The target was bacterial holo-[acyl-carrier-protein] synthase.

Target sequence: MVKGIGVDIIEIERIQKAINQYGDNFLNKVFTEKEIAYCTRRKKIGIHEFAVRFSAKEAYSKAIGVGILGLGRGKQGIKWKDVEVGNDSLGKPFLIFKGKILKKAQLSLSHSRDYAIASVYVEK

Starting nanobody, numbered sequentially along the chain: EVQLVESGGGLVQAGGSLRLFCAASGFRFIIYPIAWLRQAPGKRREWVATINITSKTQYADSVKDRFTISRDNAKNTVSLQMNSLKPEDTAIYFCARVRMPNDRVILDKETYWGQGTQVTVSS

Predicted starting complex, target first:
């Protein structure tokens, strides 16, 4: 039975601009070290990989009906870095919250050249 | 510690070419834009070229079509290929780690500079 659904879409360019302007100050506020390592593992920076992870955290907060703290967003909700996107041995993404795999949540990520989207389904 | 080290400067005849290198260490290179600037004797430091985190490039009008900036994220280096050199290109060349809000280079307290490499173009 569905407890909640969250969807988020973001322009990939907004993530690129934030990195261009703030560098590590932006990355360290939003992403875990494992996520940063994953997105920077190749010769070209994985801007779309950062973007889908940003959207995943937004989508999760929407699915559970709370806000997300940081980046000027107020004082209630979950923290950006409490939500982590991991990848299994086949590359399938999944959600981790405060270090624990969310077995009752499903995550789907996709992107085009200009947009990243994440969908989160949480079951009871 | 953030470090940027320039090399490849020297003396060259007008019309010749040089390739400058900037070696970066002490920071997560792949997420930062890098710029080249130069300072001629008695003049202010001027912007020459920039390469952003997706390798998009920008050039000052005075060097456009003669200079090419490139980056190698595997080696943490930026290079500046300088062709058709003119005596007015004579300067100390610096590489810098910069910020680029709105695709414009910002030079401020968070800018990190190399020590520079001298380029001298004789007529």
């Amino acid at each position: 039975m569905v407890k909640g659904i969250g969807v988020d879409i973001i322009e990939i360019e907004r993530i690129q601009k934030a990195i261009n302007q703030y560098g590590d100050n932006f990355l360290n506020k939003v992403f875990t070290e494992k996520e940063i390592a994953y997105c920077t593992r190749r010769k070209k920076i994985g801007i779309h990989e950062f973007a889908v992870r940003f959207s995943a955290k937004e989508a999760y907060s929407k699915a559970i009906g709370v806000g997300i703290l940081g980046l000027g967003r107020g004082k209630q909700g979950i923290k950006w870095k409490d939500v982590e996107v991991g990848n299994d041995s086949l590359g399938k993404p999944f959600l981790i919250f405060k270090g624990k795999i969310l077995k009752k949540a499903q995550l789907s990520l996709s992107h085009s050249r200009d947009y990243a989207i994440a969908s989160v389904y949480v079951e009871k | 510690e953030v470090q940027l080290v320039e090399s490849g400067g020297g003396l060259v005849q007008a019309g010749g070419s040089l390739r400058l290198f900037c070696a970066a260490s002490g920071f997560r290179f792949i997420i930062y834009p890098i710029a080249w600037l130069r300072q001629a004797p008695g003049k202010r430091r001027e912007w020459v070229a920039t390469i952003n985190i997706t390798s998009k490039t920008q050039y000052a009008d005075s060097v456009k079509d003669r200079f090419t900036i490139s980056r190698d994220n595997a080696k943490n280096t930026v290079s500046l290929q300088m062709n058709s050199l003119k005596p007015e290109d004579t300067a100390i060349y610096f590489c810098a780690r910069v910020r680029m809000p709105n695709d414009r280079v910002i030079l401020d307290k968070e800018t990190y500079w190399g020590q520079g490499t001298q380029v001298t173009v004789s007529s």

All structures and changes in binding described here were predicted by computation, and none was measured.

The first variant was p.Ile30Gln + p.Thr54Gln. In the starting nanobody, Ile30 of CDR1 lay against target Thr40 and Ile45, and Thr54 of CDR2 against target Gln16. The pair was predicted to bind far more weakly, so the starting design remained the template, the design on which further substitutions were made. Gln30 hydrogen-bonded to the backbone of target Thr40 but left Ile45, while Gln54 touched target Gln16 and Ile47. Lost hydrophobic contact may have outweighed the new polar ones, although neither substitution could be blamed alone.

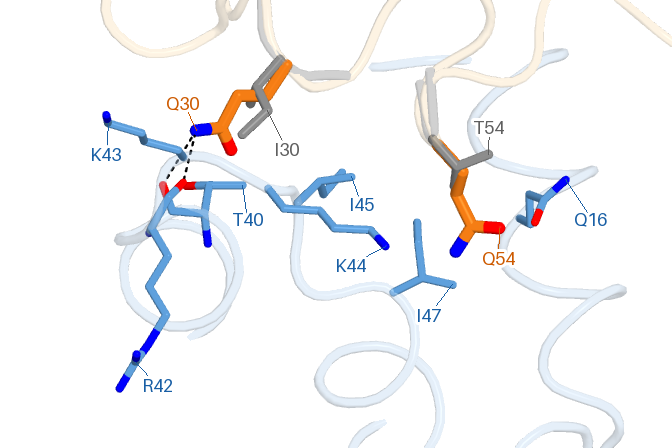
The p.Ile30Gln + p.Thr54Gln sites, with old side chains in gray, new ones in orange, and target residues including Gln16, Thr40, Ile45 and Ile47 in blue. These views use one predicted model apiece and draw its polar contacts as dashes; the text follows the consensus of the predictions, so the two can differ.

In p.Asn52His, the CDR2 residue replaced had only grazed target Gln16 and Asn20. The substitution was predicted to be tolerated, without benefit, and was not kept. His52 found no lasting partner; binder Ile30 gained contact with target Lys44, while binder Ile53 lost target Gln16 and Asn20. These shifts may have roughly cancelled.

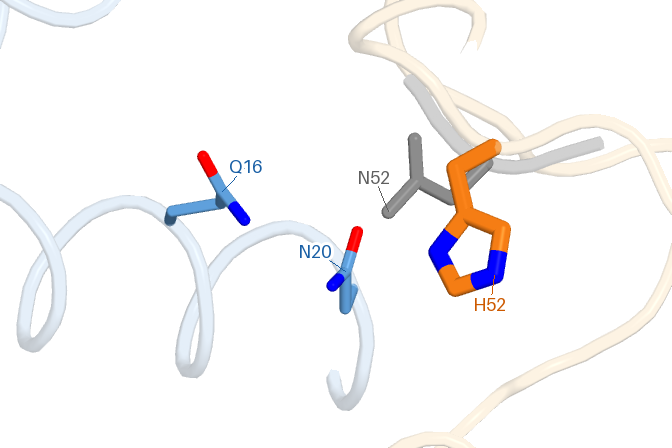
The p.Asn52His site beside target Gln16 and Asn20.

The variant p.Ile53Tyr + p.Pro101Thr altered a CDR2 isoleucine nestled among target Gln16, Ile19, Asn20 and Ile47, and a CDR3 proline resting on target Gln21. The calculation disfavored it. Tyr53 reached target Ile45 instead of Ile47, binder Ile30 lost its own contact with Ile45, and Thr101 scarcely met target Gln21. Either crowding by the ring or the loosened CDR3 contact could have been responsible.

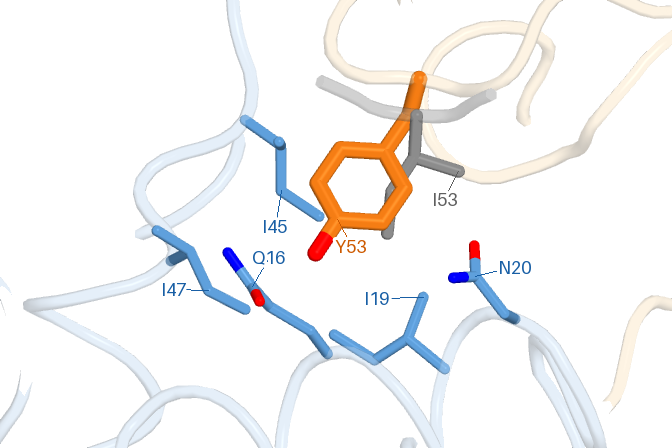
The p.Ile53Tyr site among target Gln16, Ile19, Asn20, Ile45 and Ile47.

Next, p.Thr54Val replaced the threonine that leaned on target Gln16. This variant was predicted to bind more tightly and became the template. Val54 kept the same partner, so no new contact explained the gain. Valine resembles threonine in shape but has a methyl in place of the hydroxyl, which may have made it cheaper to shield from water.

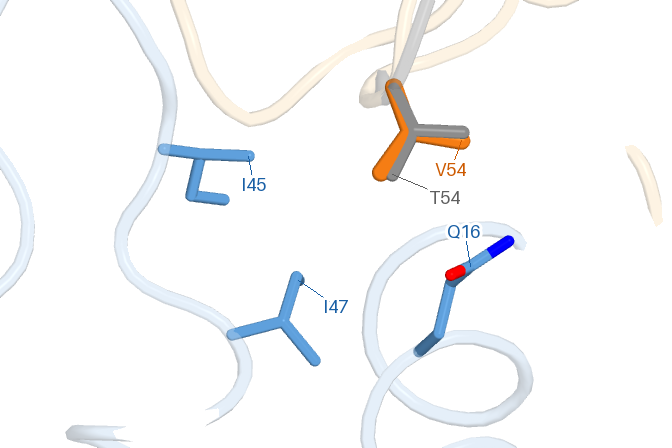
The p.Thr54Val site with target Gln16, Ile45 and Ile47.

In CDR1, p.Tyr32Lys replaced a tyrosine that covered target Gly23 and Asp24 and hydrogen-bonded to both the side chain and backbone of Asp24. It was computed to be unfavorable. Lys32 hardly reached either residue, and binder Arg99 lost a hydrogen bond to the backbone of target Gln21. A positive charge near the aspartate apparently did not make up for these losses.

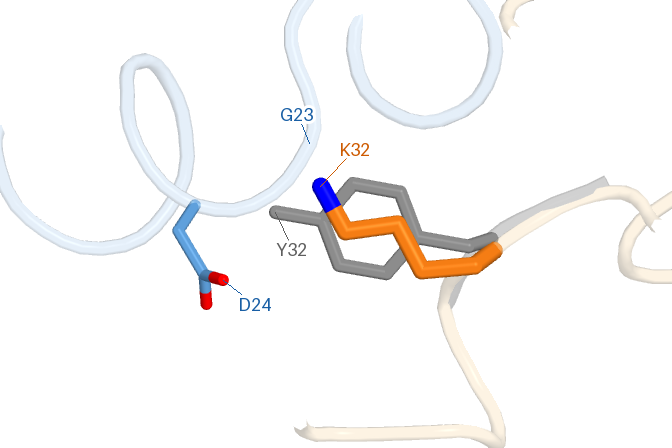
The p.Tyr32Lys site facing target Gly23 and Asp24.

The same tyrosine, with its bonds to target Asp24, was exchanged in p.Tyr32Arg. Predicted binding was about unchanged, and the template kept tyrosine. Arg32 only brushed target Gly23, but binder Ile31 gained target Ile19, as it had with lysine, and the backbone of binder Ile53 bonded to target Asn20. That extra bond may have helped compensate, since the contacts at position 32 alone did not explain why arginine fared better than lysine.

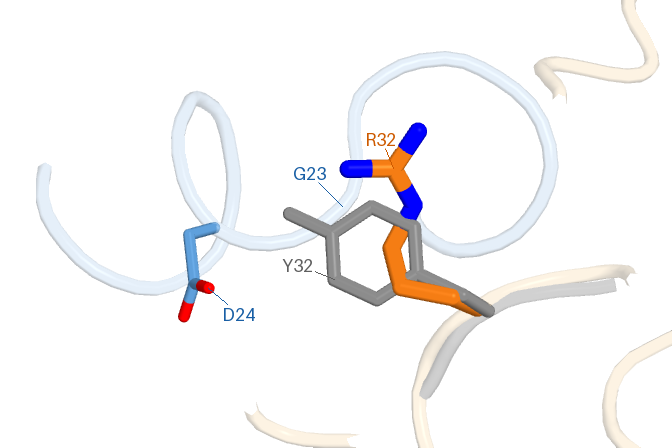
The p.Tyr32Arg site facing target Gly23 and Asp24.

The substitution p.Arg28Asn changed a CDR1 arginine that formed salt bridges with target Asp24 and Glu33 and lay along Ile36. It was predicted to be severely damaging. The binder's new asparagine made only glancing contact with target Ile36 and Thr40. Being short and neutral, it probably could replace neither the charge pairing nor the nonpolar contact.

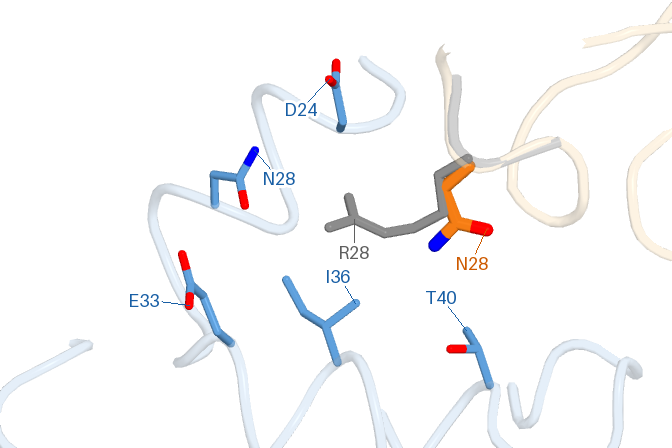
The p.Arg28Asn site with target Asp24, Glu33, Ile36 and Thr40.

With p.Ile53Met, the residue replaced touched target Gln16, Ile19 and Asn20 in the current template. The change was predicted to destabilize the complex. Met53 kept those partners and added target Ile45 and Ile47, but binder Pro33 lost target Asn20 and binder Arg99 lost target Gln21. As with tyrosine, a longer side chain may have disturbed the fit nearby.

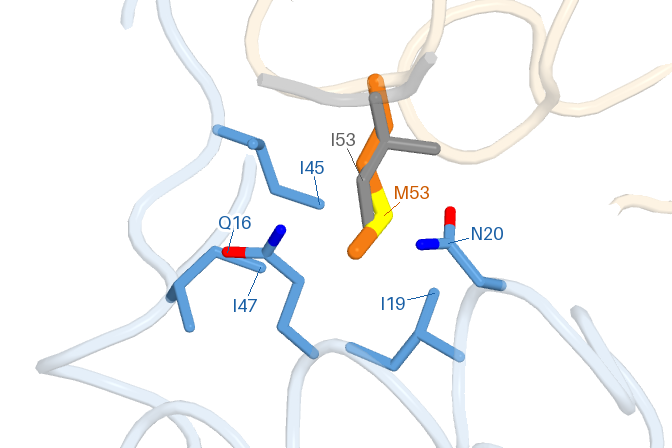
The p.Ile53Met site among target Gln16, Ile19, Asn20, Ile45 and Ile47.

The variant p.Arg28Met returned to the arginine that engaged target Asp24, Glu33 and Ile36. It was predicted to bind more weakly. Met28 still lay on Ile36 but formed no salt bridges. Keeping that nonpolar contact plausibly made the penalty smaller than with asparagine.

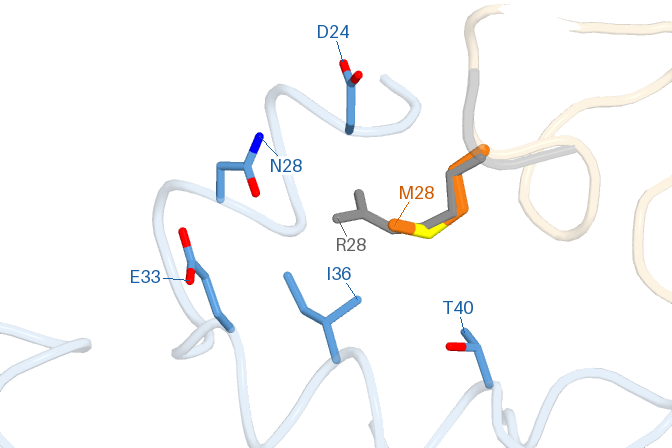
The p.Arg28Met site with target Asp24, Glu33 and Ile36.

In p.Ile31Val, the original CDR1 side chain contacted target Gly23, Asp24, Leu27 and Ile45. The calculation favored this variant, and Val31 joined Val54 in the template. Valine retained only the hydrophobic partners, Leu27 and Ile45. The backbone of binder Ile53 gained a hydrogen bond to target Asn20, while binder Arg99 lost its bond to target Gln21. The smaller side chain may have let the loops settle more comfortably against the target.

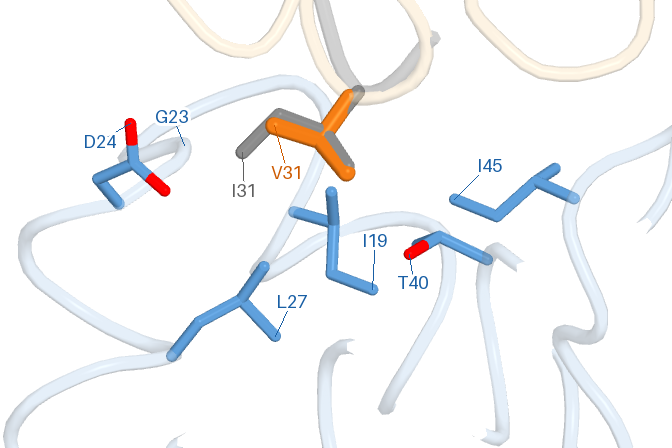
The p.Ile31Val site with target Gly23, Asp24, Leu27 and Ile45.

Then p.Arg28Lys exchanged one positive residue for another where arginine paired with target Asp24 and Glu33 and touched Ile36. The result was computed to be unfavorable. Lys28 held on to Ile36 but bridged neither acid. Charge alone seemed insufficient, probably because spanning both carboxylates required arginine's reach and broad guanidinium group.

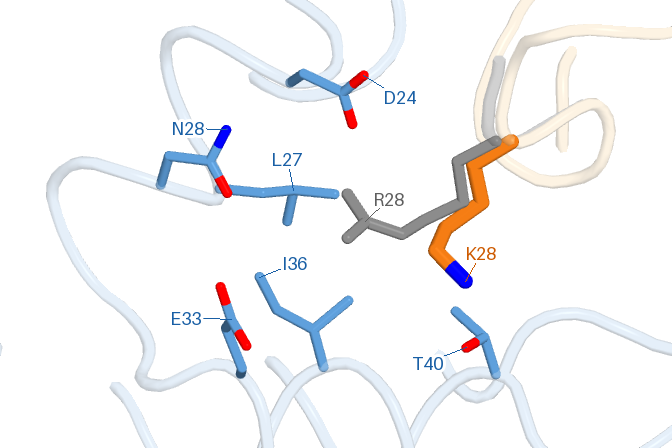
The p.Arg28Lys site with target Asp24, Glu33 and Ile36.

The substitution p.Arg28Ile put a branched hydrocarbon in place of the same link to target Asp24, Glu33 and Ile36. It was predicted to destabilize the complex greatly. Ile28 merely skimmed Asp24 and Ile36, and binder Pro33, Ile53 and Val54 each lost an interaction. Across this position, losing the salt bridges appeared costly, and losing firm contact with Ile36 as well appeared costlier still.

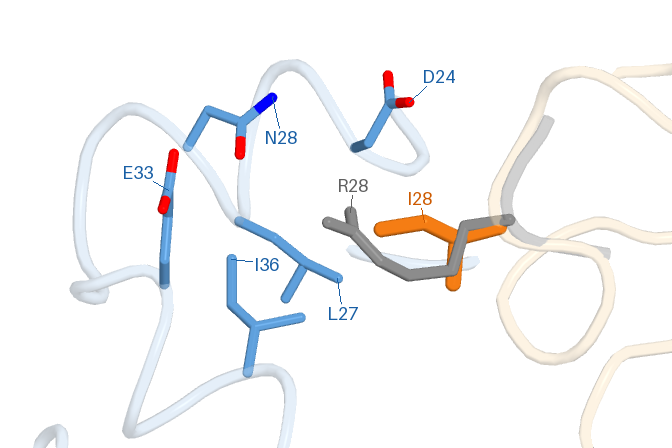
The p.Arg28Ile site with target Asp24, Glu33 and Ile36.

In CDR3, p.Arg99Gln replaced an arginine lying against target Gln21. Weaker binding was predicted. Gln99 still touched Gln21, so the contacts left this result unexplained.

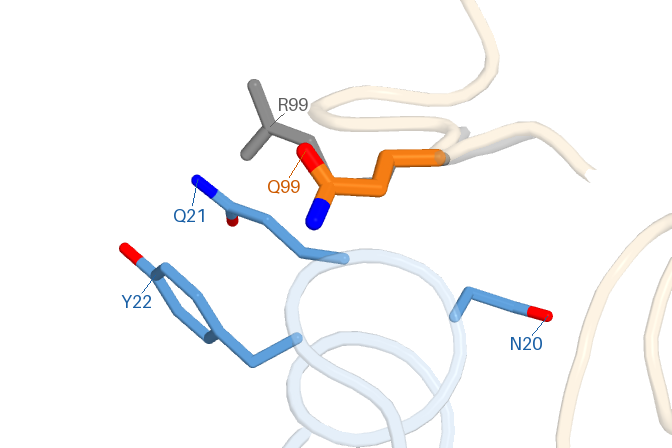
The p.Arg99Gln site near target Asn20, Gln21 and Tyr22.

The neighboring p.Met100Ile changed a residue whose backbone hydrogen-bonded to the backbone of target Asn20. It was computed to be neutral, and methionine stayed. Ile100 made the same bond, which likely depended little on the side chain.

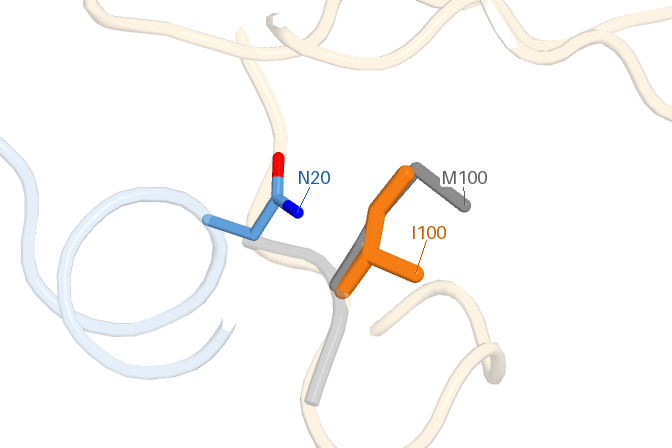
The p.Met100Ile site beside target Asn20.

With p.Val31Asn, an amide replaced the valine that rested on target Leu27 and Ile45. The calculation strongly disfavored it. Asn31 kept Leu27 and hydrogen-bonded to target Asp24, but lost Ile45. The new bond probably did not repay the cost of stripping water from a polar group in a hydrophobic spot.

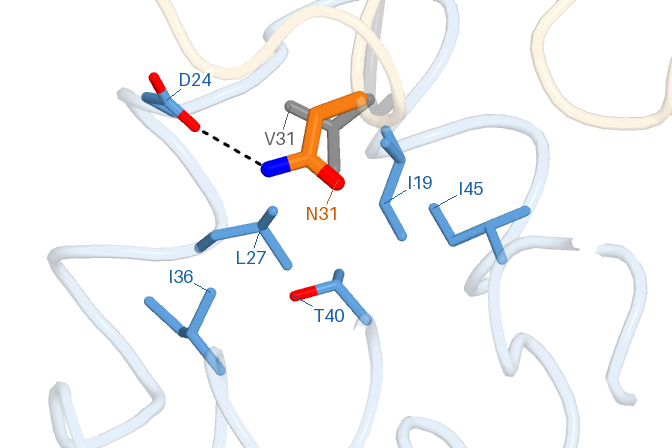
The p.Val31Asn site with target Asp24, Leu27 and Ile45.

The variant p.Asn52Asp + p.Pro101Ala changed the asparagine at the edge of target Gln16 and Asn20 and the proline on target Gln21. It was predicted to be advantageous, and both substitutions entered the template. Asp52 lay against target Asn20 and hydrogen-bonded to it, while Ala101 kept the Gln21 contact. Binder Arg99 and Met100 gained hydrogen bonds to the backbone of Gln21, and binder Ile53 shifted from target Ile47 to Ile45, which binder Val31 released. The carboxylate may have been a better acceptor, and removing proline may have relaxed CDR3, but their contributions could not be separated.

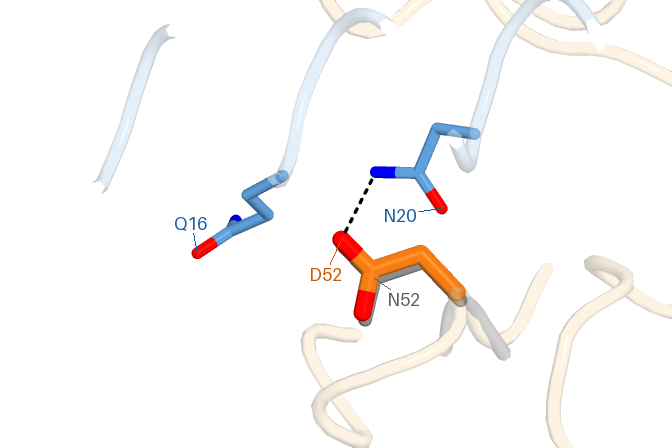
The p.Asn52Asp site beside target Gln16 and Asn20.

Further along CDR3, p.Glu110His replaced a glutamate in faint contact with target Asn25. It was predicted to be tolerated but offered no gain and was not adopted. His110 had no persistent target contact, suggesting that this position contributed little.

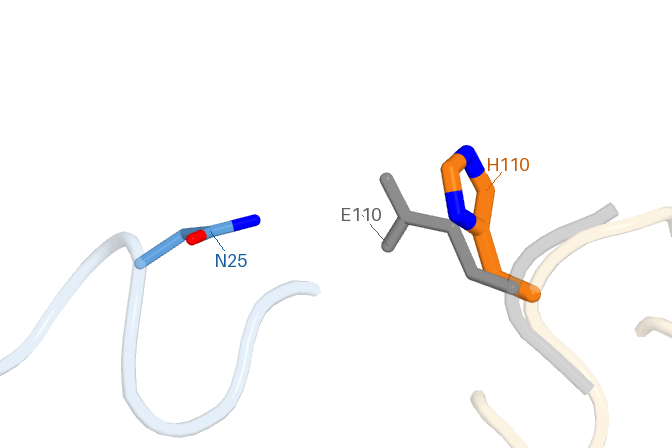
The p.Glu110His site near target Asn25.

In p.Val31Ile + p.Glu110Asp, the valine had touched target Leu27 and the glutamate had just reached target Asn25. Predicted binding stayed about the same, and the template was retained. Ile31 regained target Gly23, Asp24 and Ile45, while Asp110 had no stable partner. Valine's earlier advantage may have depended on its surroundings, although the paired substitution left this uncertain.

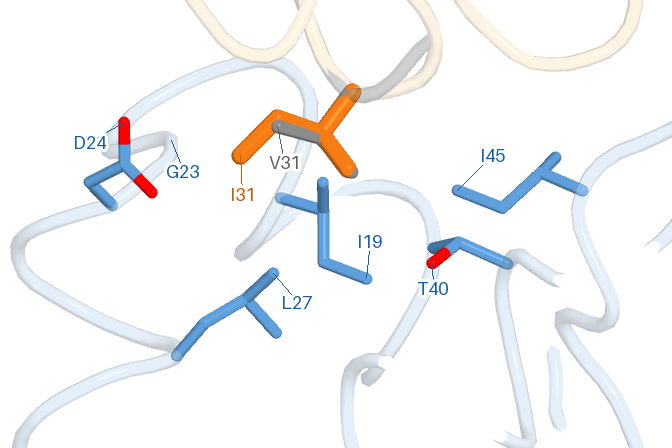
The p.Val31Ile site with target Gly23, Asp24, Leu27 and Ile45.

The best design overall carried p.Ile31Val + p.Asn52Asp + p.Thr54Val + p.Pro101Ala. It was predicted to bind far more tightly than the starting nanobody, and its interface was modelled with confidence.

Final sequence: EVQLVESGGGLVQAGGSLRLFCAASGFRFIVYPIAWLRQAPGKRREWVATIDIVSKTQYADSVKDRFTISRDNAKNTVSLQMNSLKPEDTAIYFCARVRMANDRVILDKETYWGQGTQVTVSS

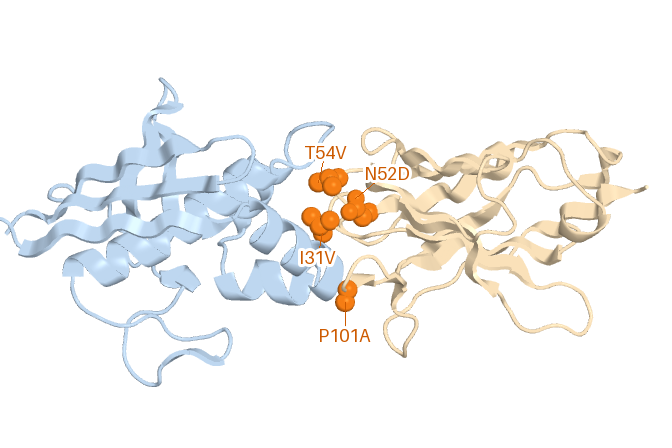
The whole final complex, with the target in pale blue, the binder in pale orange, and side chains that differ from the start as orange spheres.

Taken together, the predictions favored arginine at binder position 28, spanning target Asp24 and Glu33 while resting on Ile36. They favored a compact hydrophobic residue at 31 against target Leu27, isoleucine at 53 against the target helix bearing Ile19 and Asn20, and valine at 54 beside target Gln16. Binder Ile30 on target Thr40 and Ile45 also seemed worth keeping, though it was changed only in a pair.

On the polar side, the favored binder placed Tyr32 on target Asp24, with arginine a tolerated alternative, and Arg99 on target Gln21. Asp52 and Ala101 were favored as a pair, facing target Asn20 and Gln21, while binder positions 100 and 110 accepted the side chains tried. The calculations argued against replacing Arg28 or Arg99, and against asparagine at 31, lysine at 32 and longer side chains at 53, even where the new residue made additional contacts.